# Reviewing a minibinder against a Sphingomonadaceae SH3 domain-containing protein

The surface this 66-residue minibinder covers is an exposed strand edge, flanked by hydrophobic side chains and a charged loop. It belongs to an SH3 domain-containing protein from Sphingomonadaceae.

Target sequence: MYKMFGIKRLGYYLSLLLAVVVFAMPQPSLAEVRNPPYWVSIAAGQARMRTGPGRSFPATWLYQRRDLPVRVLEIYPNWRKVEDPDGAKGWIQSNLLSEKRTAMVRGGVVAMREAPNPSAKILWRAAPGVIGRVTKCQSSYCEFDVLGKIGYVEIASLWGITPGEAID

Starting binder: MKEIKMEKLGIEFTLVEDGDKEPIMVVTMDGEKLLFPDAEKVMELRENIDDAEELQKAIKELLEEN

A model of the two together, with the target as the first chain:
Amino acid sequence: MYKMFGIKRLGYYLSLLLAVVVFAMPQPSLAEVRNPPYWVSIAAGQARMRTGPGRSFPATWLYQRRDLPVRVLEIYPNWRKVEDPDGAKGWIQSNLLSEKRTAMVRGGVVAMREAPNPSAKILWRAAPGVIGRVTKCQSSYCEFDVLGKIGYVEIASLWGITPGEAID
Amino acid sequence: MKEIKMEKLGIEFTLVEDGDKEPIMVVTMDGEKLLFPDAEKVMELRENIDDAEELQKAIKELLEEN
Repeated sequence: MYKMFGIKRLGYYLSLLLAVVVFAMPQPSLAEVRNPPYWVSIAAGQARMRTGPGRSFPATWLYQRRDLPVRVLEIYPNWRKVEDPDGAKGWIQSNLLSEKRTAMVRGGVVAMREAPNPSAKILWRAAPGVIGRVTKCQSSYCEFDVLGKIGYVEIASLWGITPGEAID
Repeated sequence: MKEIKMEKLGIEFTLVEDGDKEPIMVVTMDGEKLLFPDAEKVMELRENIDDAEELQKAIKELLEEN
């Protein structure tokens, strides 16, 4: 009788320990992990998009565009499922991607302005497909840097930025 | 970063290169500064059109991407 009672109490403690371990263990590393979707850019001069998260999966595209913005949809160790500006989806090795924020001009020619408002002087006009670094994103404008040619651009004209997103 | 300026028919073309990044072409005409993502296409227009009005028209059409 005393042994059976001790076994029941031991089983209770084991259940509590498992519950605590489960709550403590499923926290992934907080240093780099973001929940998809989020934005990254191609860091390499060549990057293969594959049908799955591994080198044994066939390639569907070869990107030859450094700084191309892509949207991360899914995470697997050393691999990211991404979407490109044309809507193509697939897996790229994570070491070929950078946290550097870039965007691509979409929809039509965009004004690059001296200040983040529609009355500001136009410094440059960028054709669709132009890629630049994005910084200082607030409200409806980002500072857009195309190889040292800098101006403020409406977020609605860019692919690579979530509407309303702040970038600093 | 390297910039190479070329002029033809009153239009200024500046090729901008930065390492292994995709080059851009800057076209200055009619008081505007235009940025193109396909520098090779802009160079093709420049090399193959010898009329000022025709060249300006072709560049404006490329800018609008029909």

The binder's fourth strand forms backbone hydrogen bonds with target Arg125 and Ala127, setting binder Leu35 among target Met112, Trp124, Ala126, Val146 and Lys149. Neighbouring strands cover target Leu147 and reach toward the charged loop at Arg66 and Asp67, while the binder's second helix rests on target Val109.

All structures and binding changes here are computed predictions, unconfirmed by measurement. Each design is compared with its parent, the best design up to that point, and every swap is in the binder.

## The strand edge and its flanks

The first design swaps methionine 1 to tryptophan and lysine 33 to isoleucine. Binder Met1 lies against target Leu147, while Lys33, in the fourth strand, rests on target Trp124 and pairs with the Arg125 backbone. Together the swaps likely disfavor complex formation. Both new residues keep those contacts, but binder Leu35 loses target Met112, which may mean the central packing is disturbed.

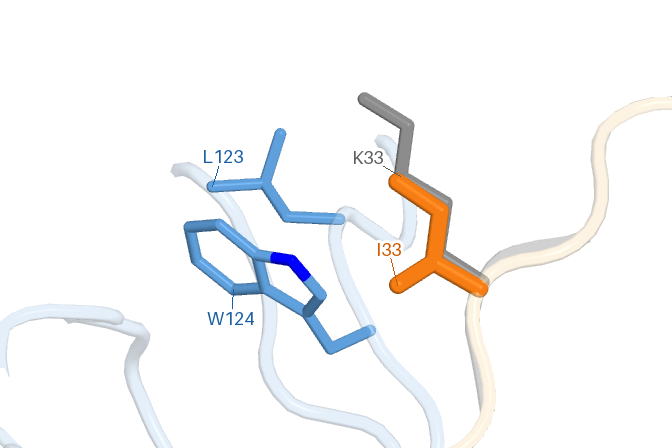
Lysine 33 to isoleucine beside target Leu123 and Trp124, with the old side chain gray, the new one orange and target residues blue. Only one of the repeated predictions is pictured each time, with dashes for its possible hydrogen bonds; the description keeps to bonds found in a majority of the models.

The next design swaps proline 23 to valine and lysine 33 to arginine. Pro23, in the third strand, has no lasting target contact, and Lys33 lies on target Trp124. The predicted outcome is a large gain in binding, and this design becomes the parent. Val23 takes over target Val146 and Leu147 from binder Ile24, binder Lys21 gains packing against target Asp67 and Leu147, and Arg33 keeps the lysine's contacts. Valine suits a strand better than proline and plausibly fits this hydrophobic patch, though neither swap is tested alone.

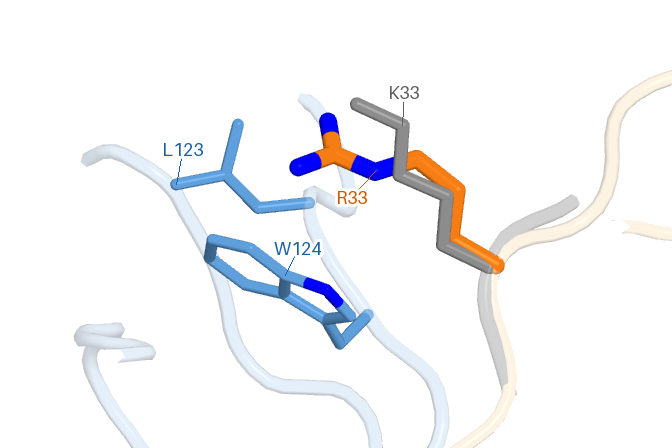
Lysine 33 to arginine beside target Leu123 and Trp124.

At the end of the fourth strand, a design swaps phenylalanine 36 to isoleucine and proline 37 to leucine. Phe36 grazes target Ala127 and Val130, and Pro37 sits on target Gly129 and Val130. Given these swaps, the binder is predicted to bind far worse. Leu37 reaches target Arg65 and keeps Gly129, but neither new residue touches Val130, and binder Val23 loses target Leu147. Proline's rigidity may help seat this loop.

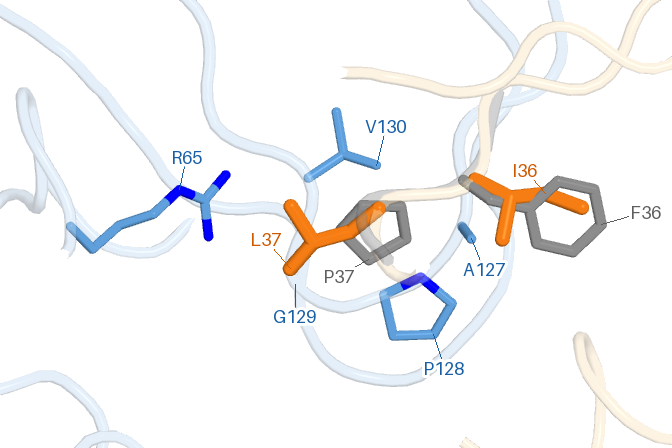
Proline 37 to leucine and phenylalanine 36 to isoleucine, with target Arg65, Ala127, Gly129 and Val130.

## The helix over target Val109

Another design swaps arginine 33 to alanine, leucine 63 to glutamate and glutamate 65 to lysine. Arg33 lies on target Trp124, Leu63 in the second helix covers target Val109 and Ala127, and Glu65 brushes target Pro128. In silico, the combination should lower affinity sharply. Ala33 keeps its contacts and Lys65 has none. Glu63 holds target Val109 and forms a salt bridge with Arg125 but loses Ala127, suggesting that a charge pair is poor compensation for nonpolar cover here.

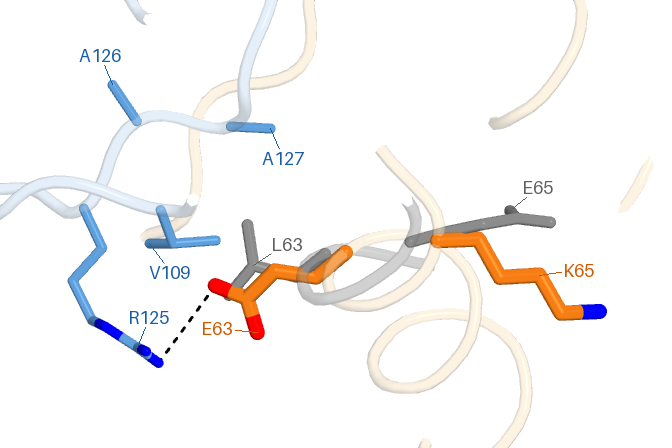
Leucine 63 to glutamate and glutamate 65 to lysine, with target Val109, Arg125 and Ala127.

Next come valine 16 to asparagine and leucine 63 to alanine. Val16, in the second strand, touches target Leu147, and Leu63 covers target Val109 and Ala127. This variant's modelled affinity sinks far below the parent's. Asn16 leaves the target, Ala63 only skims it, and salt bridges to target Lys149 and Arg66 disappear. Thinning two hydrophobic contacts at once is the likely cost.

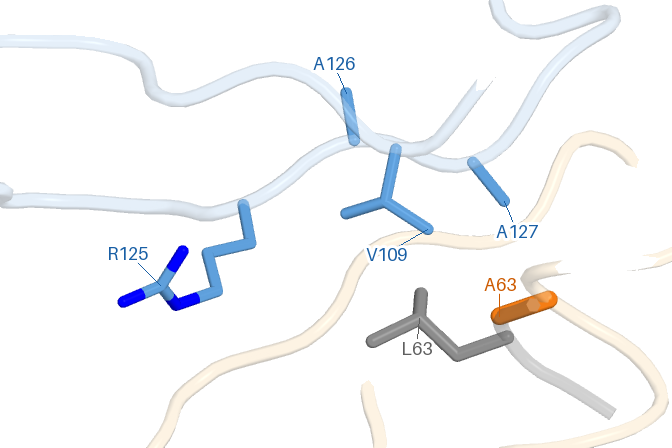
Leucine 63 to alanine, with target Val109, Arg125, Ala126 and Ala127.

## The charged loop and the paired strand

A further design swaps methionine 1 to glutamine, lysine 21 to glycine and leucine 34 to phenylalanine. Binder Met1 touches target Leu147, and Leu34 grazes target Arg125. Lys21, in the third strand, lies against target Arg66 and Leu147 and forms a salt bridge with Asp67, though near the like charge of Lys100. In summary, the prediction is a setback. Gln1 hydrogen-bonds to the target Leu147 backbone and Phe34 leans on target Arg125, but Gly21 contacts nothing and binder Val23 loses its hydrophobic partners. Those losses seem to outweigh the gains.

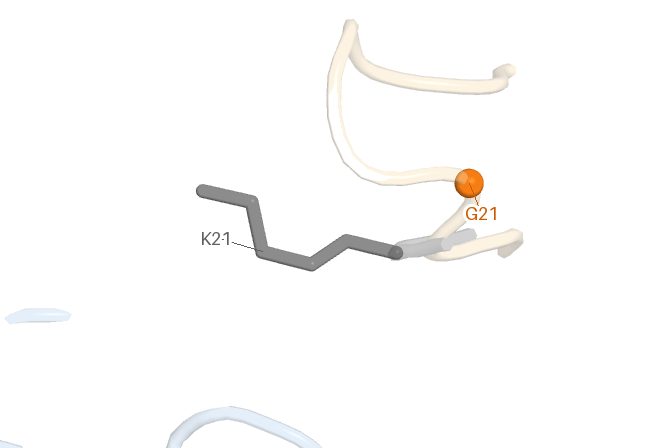
Lysine 21 to glycine, with the old binder laid onto the new pose.

The following design swaps lysine 21 to aspartate and arginine 33 to isoleucine, changing the partners of target Asp67 and Trp124 respectively. The pair is expected to disfavor complex formation strongly. Ile33 preserves the arginine's contacts. Asp21 still touches target Leu147 but puts a negative charge near Asp67, probably turning attraction into repulsion.

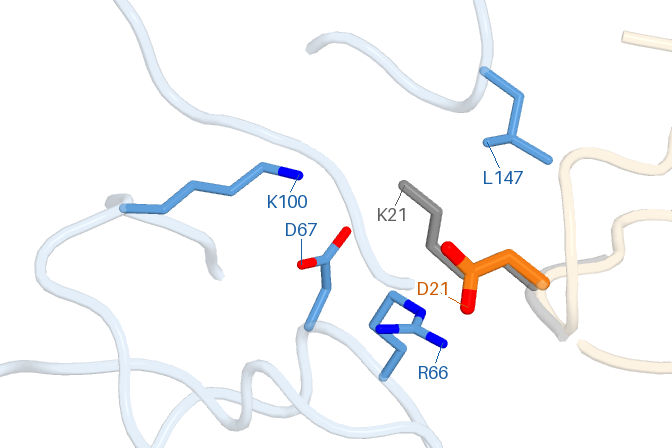
Lysine 21 to aspartate, with target Arg66, Asp67, Lys100 and Leu147.

Lysine 21 to glycine, arginine 33 to isoleucine and leucine 34 to phenylalanine are then combined, at positions facing target Asp67, Trp124 and Arg125 respectively. The computed outcome is a loss of binding. Phe34 again meets target Arg125, while Gly21 is out of contact and binder Val23 lets go of target Val146 and Leu147. The loss is milder than with Asp21, which fits a missing charge costing less than a repelling one, though Phe34 clouds the comparison.

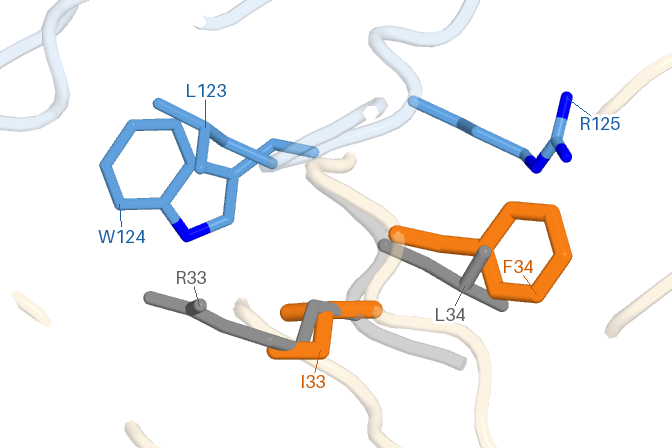
Arginine 33 to isoleucine and leucine 34 to phenylalanine, with target Leu123, Trp124 and Arg125.

## The hydrophobic patches and their rim

The next swaps are valine 23 to leucine, arginine 33 to tryptophan and glutamate 64 to methionine. Val23 covers target Val146 and Leu147, Arg33 lies on target Trp124, and Glu64 brushes target Val109. With these, the binder is expected to bind much worse. Met64 settles against target Val109 and Trp33 finds no new partner. Leu23 loses target Leu147 and binder Leu35 loses target Val146, so the added bulk may spoil the fit.

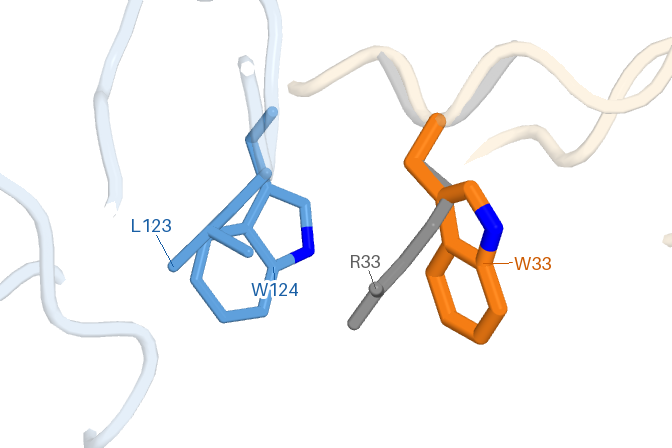
Arginine 33 to tryptophan beside target Leu123 and Trp124.

Another design swaps glutamate 22 to proline, aspartate 38 to glycine and leucine 63 to arginine. Glu22 and Asp38 lightly touch target Leu147 and target Met1 respectively, while Leu63 covers target Val109 and Ala127. In silico, this should lower affinity greatly. None of the new residues holds a contact, and the binder shifts position. A charge at the nonpolar helix contact or a proline within a strand could be responsible.

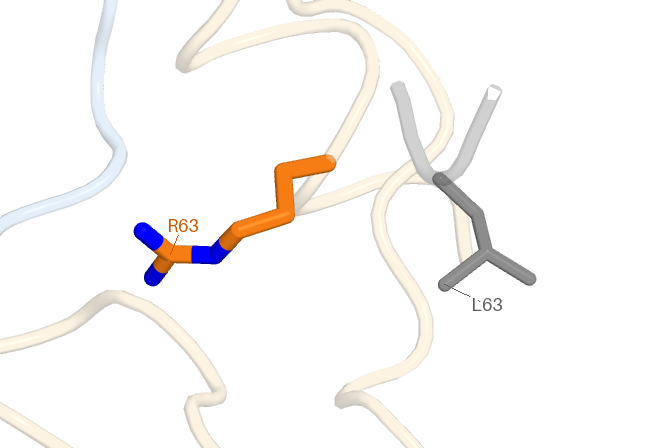
Leucine 63 to arginine, with the old binder laid onto the new pose.

Then come lysine 21 to glutamate, arginine 33 to alanine and leucine 34 to tyrosine, where the parent meets target Asp67, Trp124 and, faintly, Arg125. Predicted affinity falls below the parent's. Tyr34 rests on target Arg125, and Glu21 pairs with target Arg66 as binder Asp20 loses that same partner. The new salt bridge thus appears only to replace an old one, while the bridge to target Asp67 is gone.

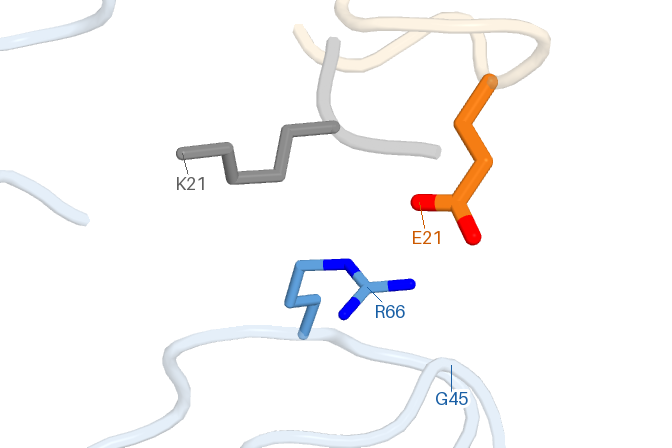
Lysine 21 to glutamate near target Gly45 and Arg66, with the old binder laid onto the new pose.

The following design swaps methionine 1 to tyrosine, glutamate 32 to tyrosine and phenylalanine 36 to leucine. Binder Met1 touches target Leu147, Glu32 forms a salt bridge with target Arg125, and Phe36 grazes target Ala127 and Val130. The computed result amounts to a setback. Tyr1 adds target Gly148 and Leu36 changes little. Tyr32 lies against target Arg125 without the charge pairing, a plausible source of the loss.

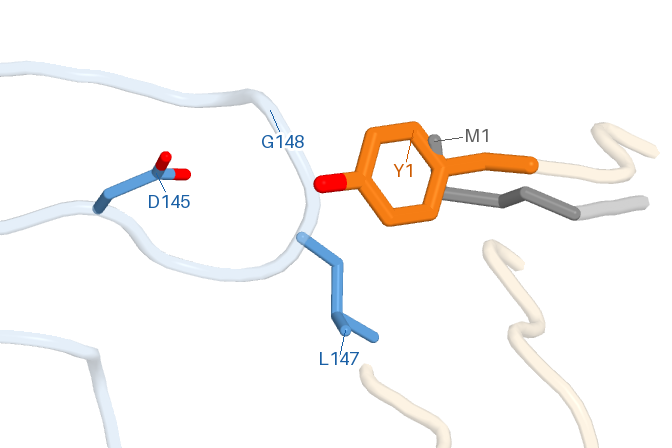
Methionine 1 to tyrosine, with target Asp145, Leu147 and Gly148.

Next are valine 16 to isoleucine, methionine 25 to leucine and leucine 63 to methionine. Val16 touches target Leu147, Met25 in the third strand touches target Lys149, and Leu63 covers target Val109 and Ala127. These swaps are predicted to favor complex formation, and all carry forward into a new parent. Ile16 keeps its partner, Leu25 loses contact, and Met63 extends the leucine's footprint to target Arg125 and Ala126. A longer, flexible nonpolar chain may follow this surface better, although its share of the gain is not isolated.

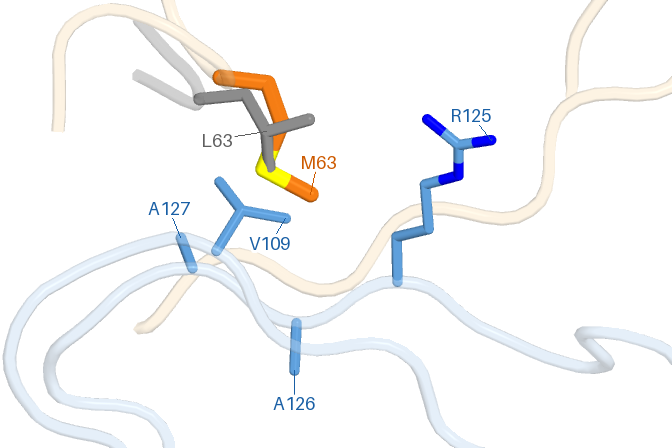
Leucine 63 to methionine, with target Val109, Arg125, Ala126 and Ala127.

## Around the contact surface

In the second and third strands, a design swaps threonine 14 to isoleucine and valine 27 to isoleucine. Neither old residue consistently touches the target. The predicted outcome is no real change in binding, so the parent stays. Neither isoleucine reaches the target, and contacts gained and lost elsewhere may cancel.

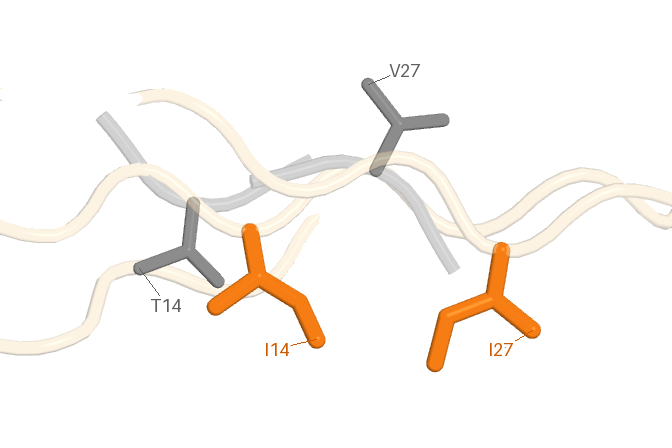
Threonine 14 to isoleucine and valine 27 to isoleucine.

Another swaps glutamate 17 to lysine and valine 27 to isoleucine in those strands, and arginine 46 to methionine in the first helix. All three lack lasting target contacts. So changed, the binder is expected to bind about as before, and the parent is kept. The new side chains also stay clear of the target, which may explain the indifference.

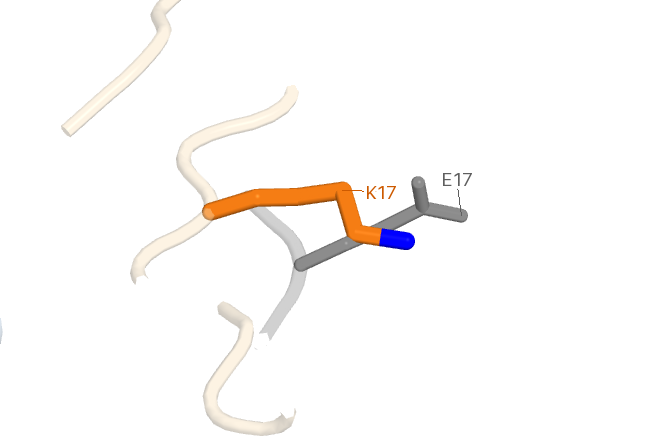
Glutamate 17 to lysine in the binder.

A further design swaps methionine 29 to phenylalanine in the third strand, with arginine 46 to methionine and asparagine 48 to lysine in the first helix. None of the old residues holds a target contact. In silico, these swaps should raise affinity, and the design becomes the parent. The new residues make no contacts that explain the gain. Elsewhere, binder Lys21 hydrogen-bonds to the backbone of target Met1, binder Ile24 meets target Val130, and binder Thr28 meets target Trp124, hinting at an indirect adjustment of fit.

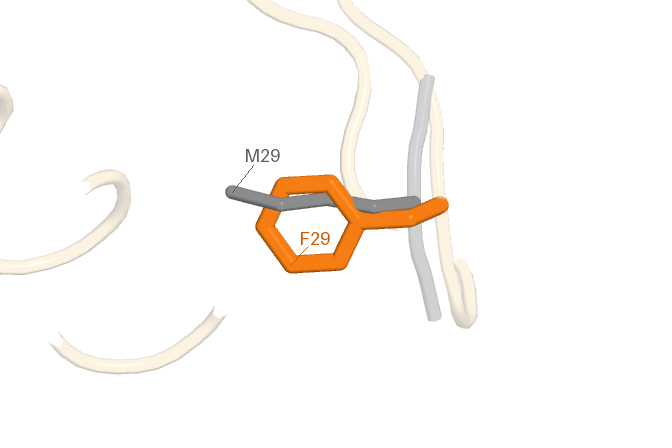
Methionine 29 to phenylalanine in the binder.

## What the surface asks of a binder

That last design is the best overall, predicted to bind far better than the start. It carries Ile16, Val23, Leu25, Phe29, Arg33, Met46, Lys48 and Met63.

Final binder: MKEIKMEKLGIEFTLIEDGDKEVILVVTFDGERLLFPDAEKVMELMEKIDDAEELQKAIKELMEEN

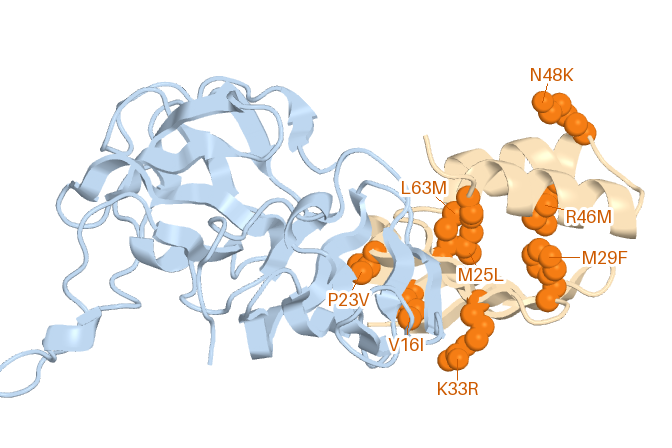
The final complex, with the target pale blue, the binder pale orange and side chains that differ from the start as orange spheres.

The predictions favor a binder that pairs with the target's strand edge through the backbone at positions 33 and 35, with Leu35, never varied here, at the hydrophobic centre. Position 33 keeps its pairing with every side chain tried, so arginine's own contribution remains uncertain. Around this core, the favored designs put branched nonpolar residues at 16, 23 and 24, proline at 37, and leucine or methionine at 63. In the final model, Ile16 covers target Leu147 and Ile24 covers target Val130 and Val146, while Val23 lies against target Arg65.

At the rim, the predictions favor lysine at 21 by the charged loop and glutamate at 32 opposite target Arg125. They disfavor designs with a charged or very small residue at 63, an acid or glycine at 21, asparagine at 16, or leucine at 23 or 37. Because every swap comes with others, these preferences are inferences, firmest at 21 and 63, where several designs agree.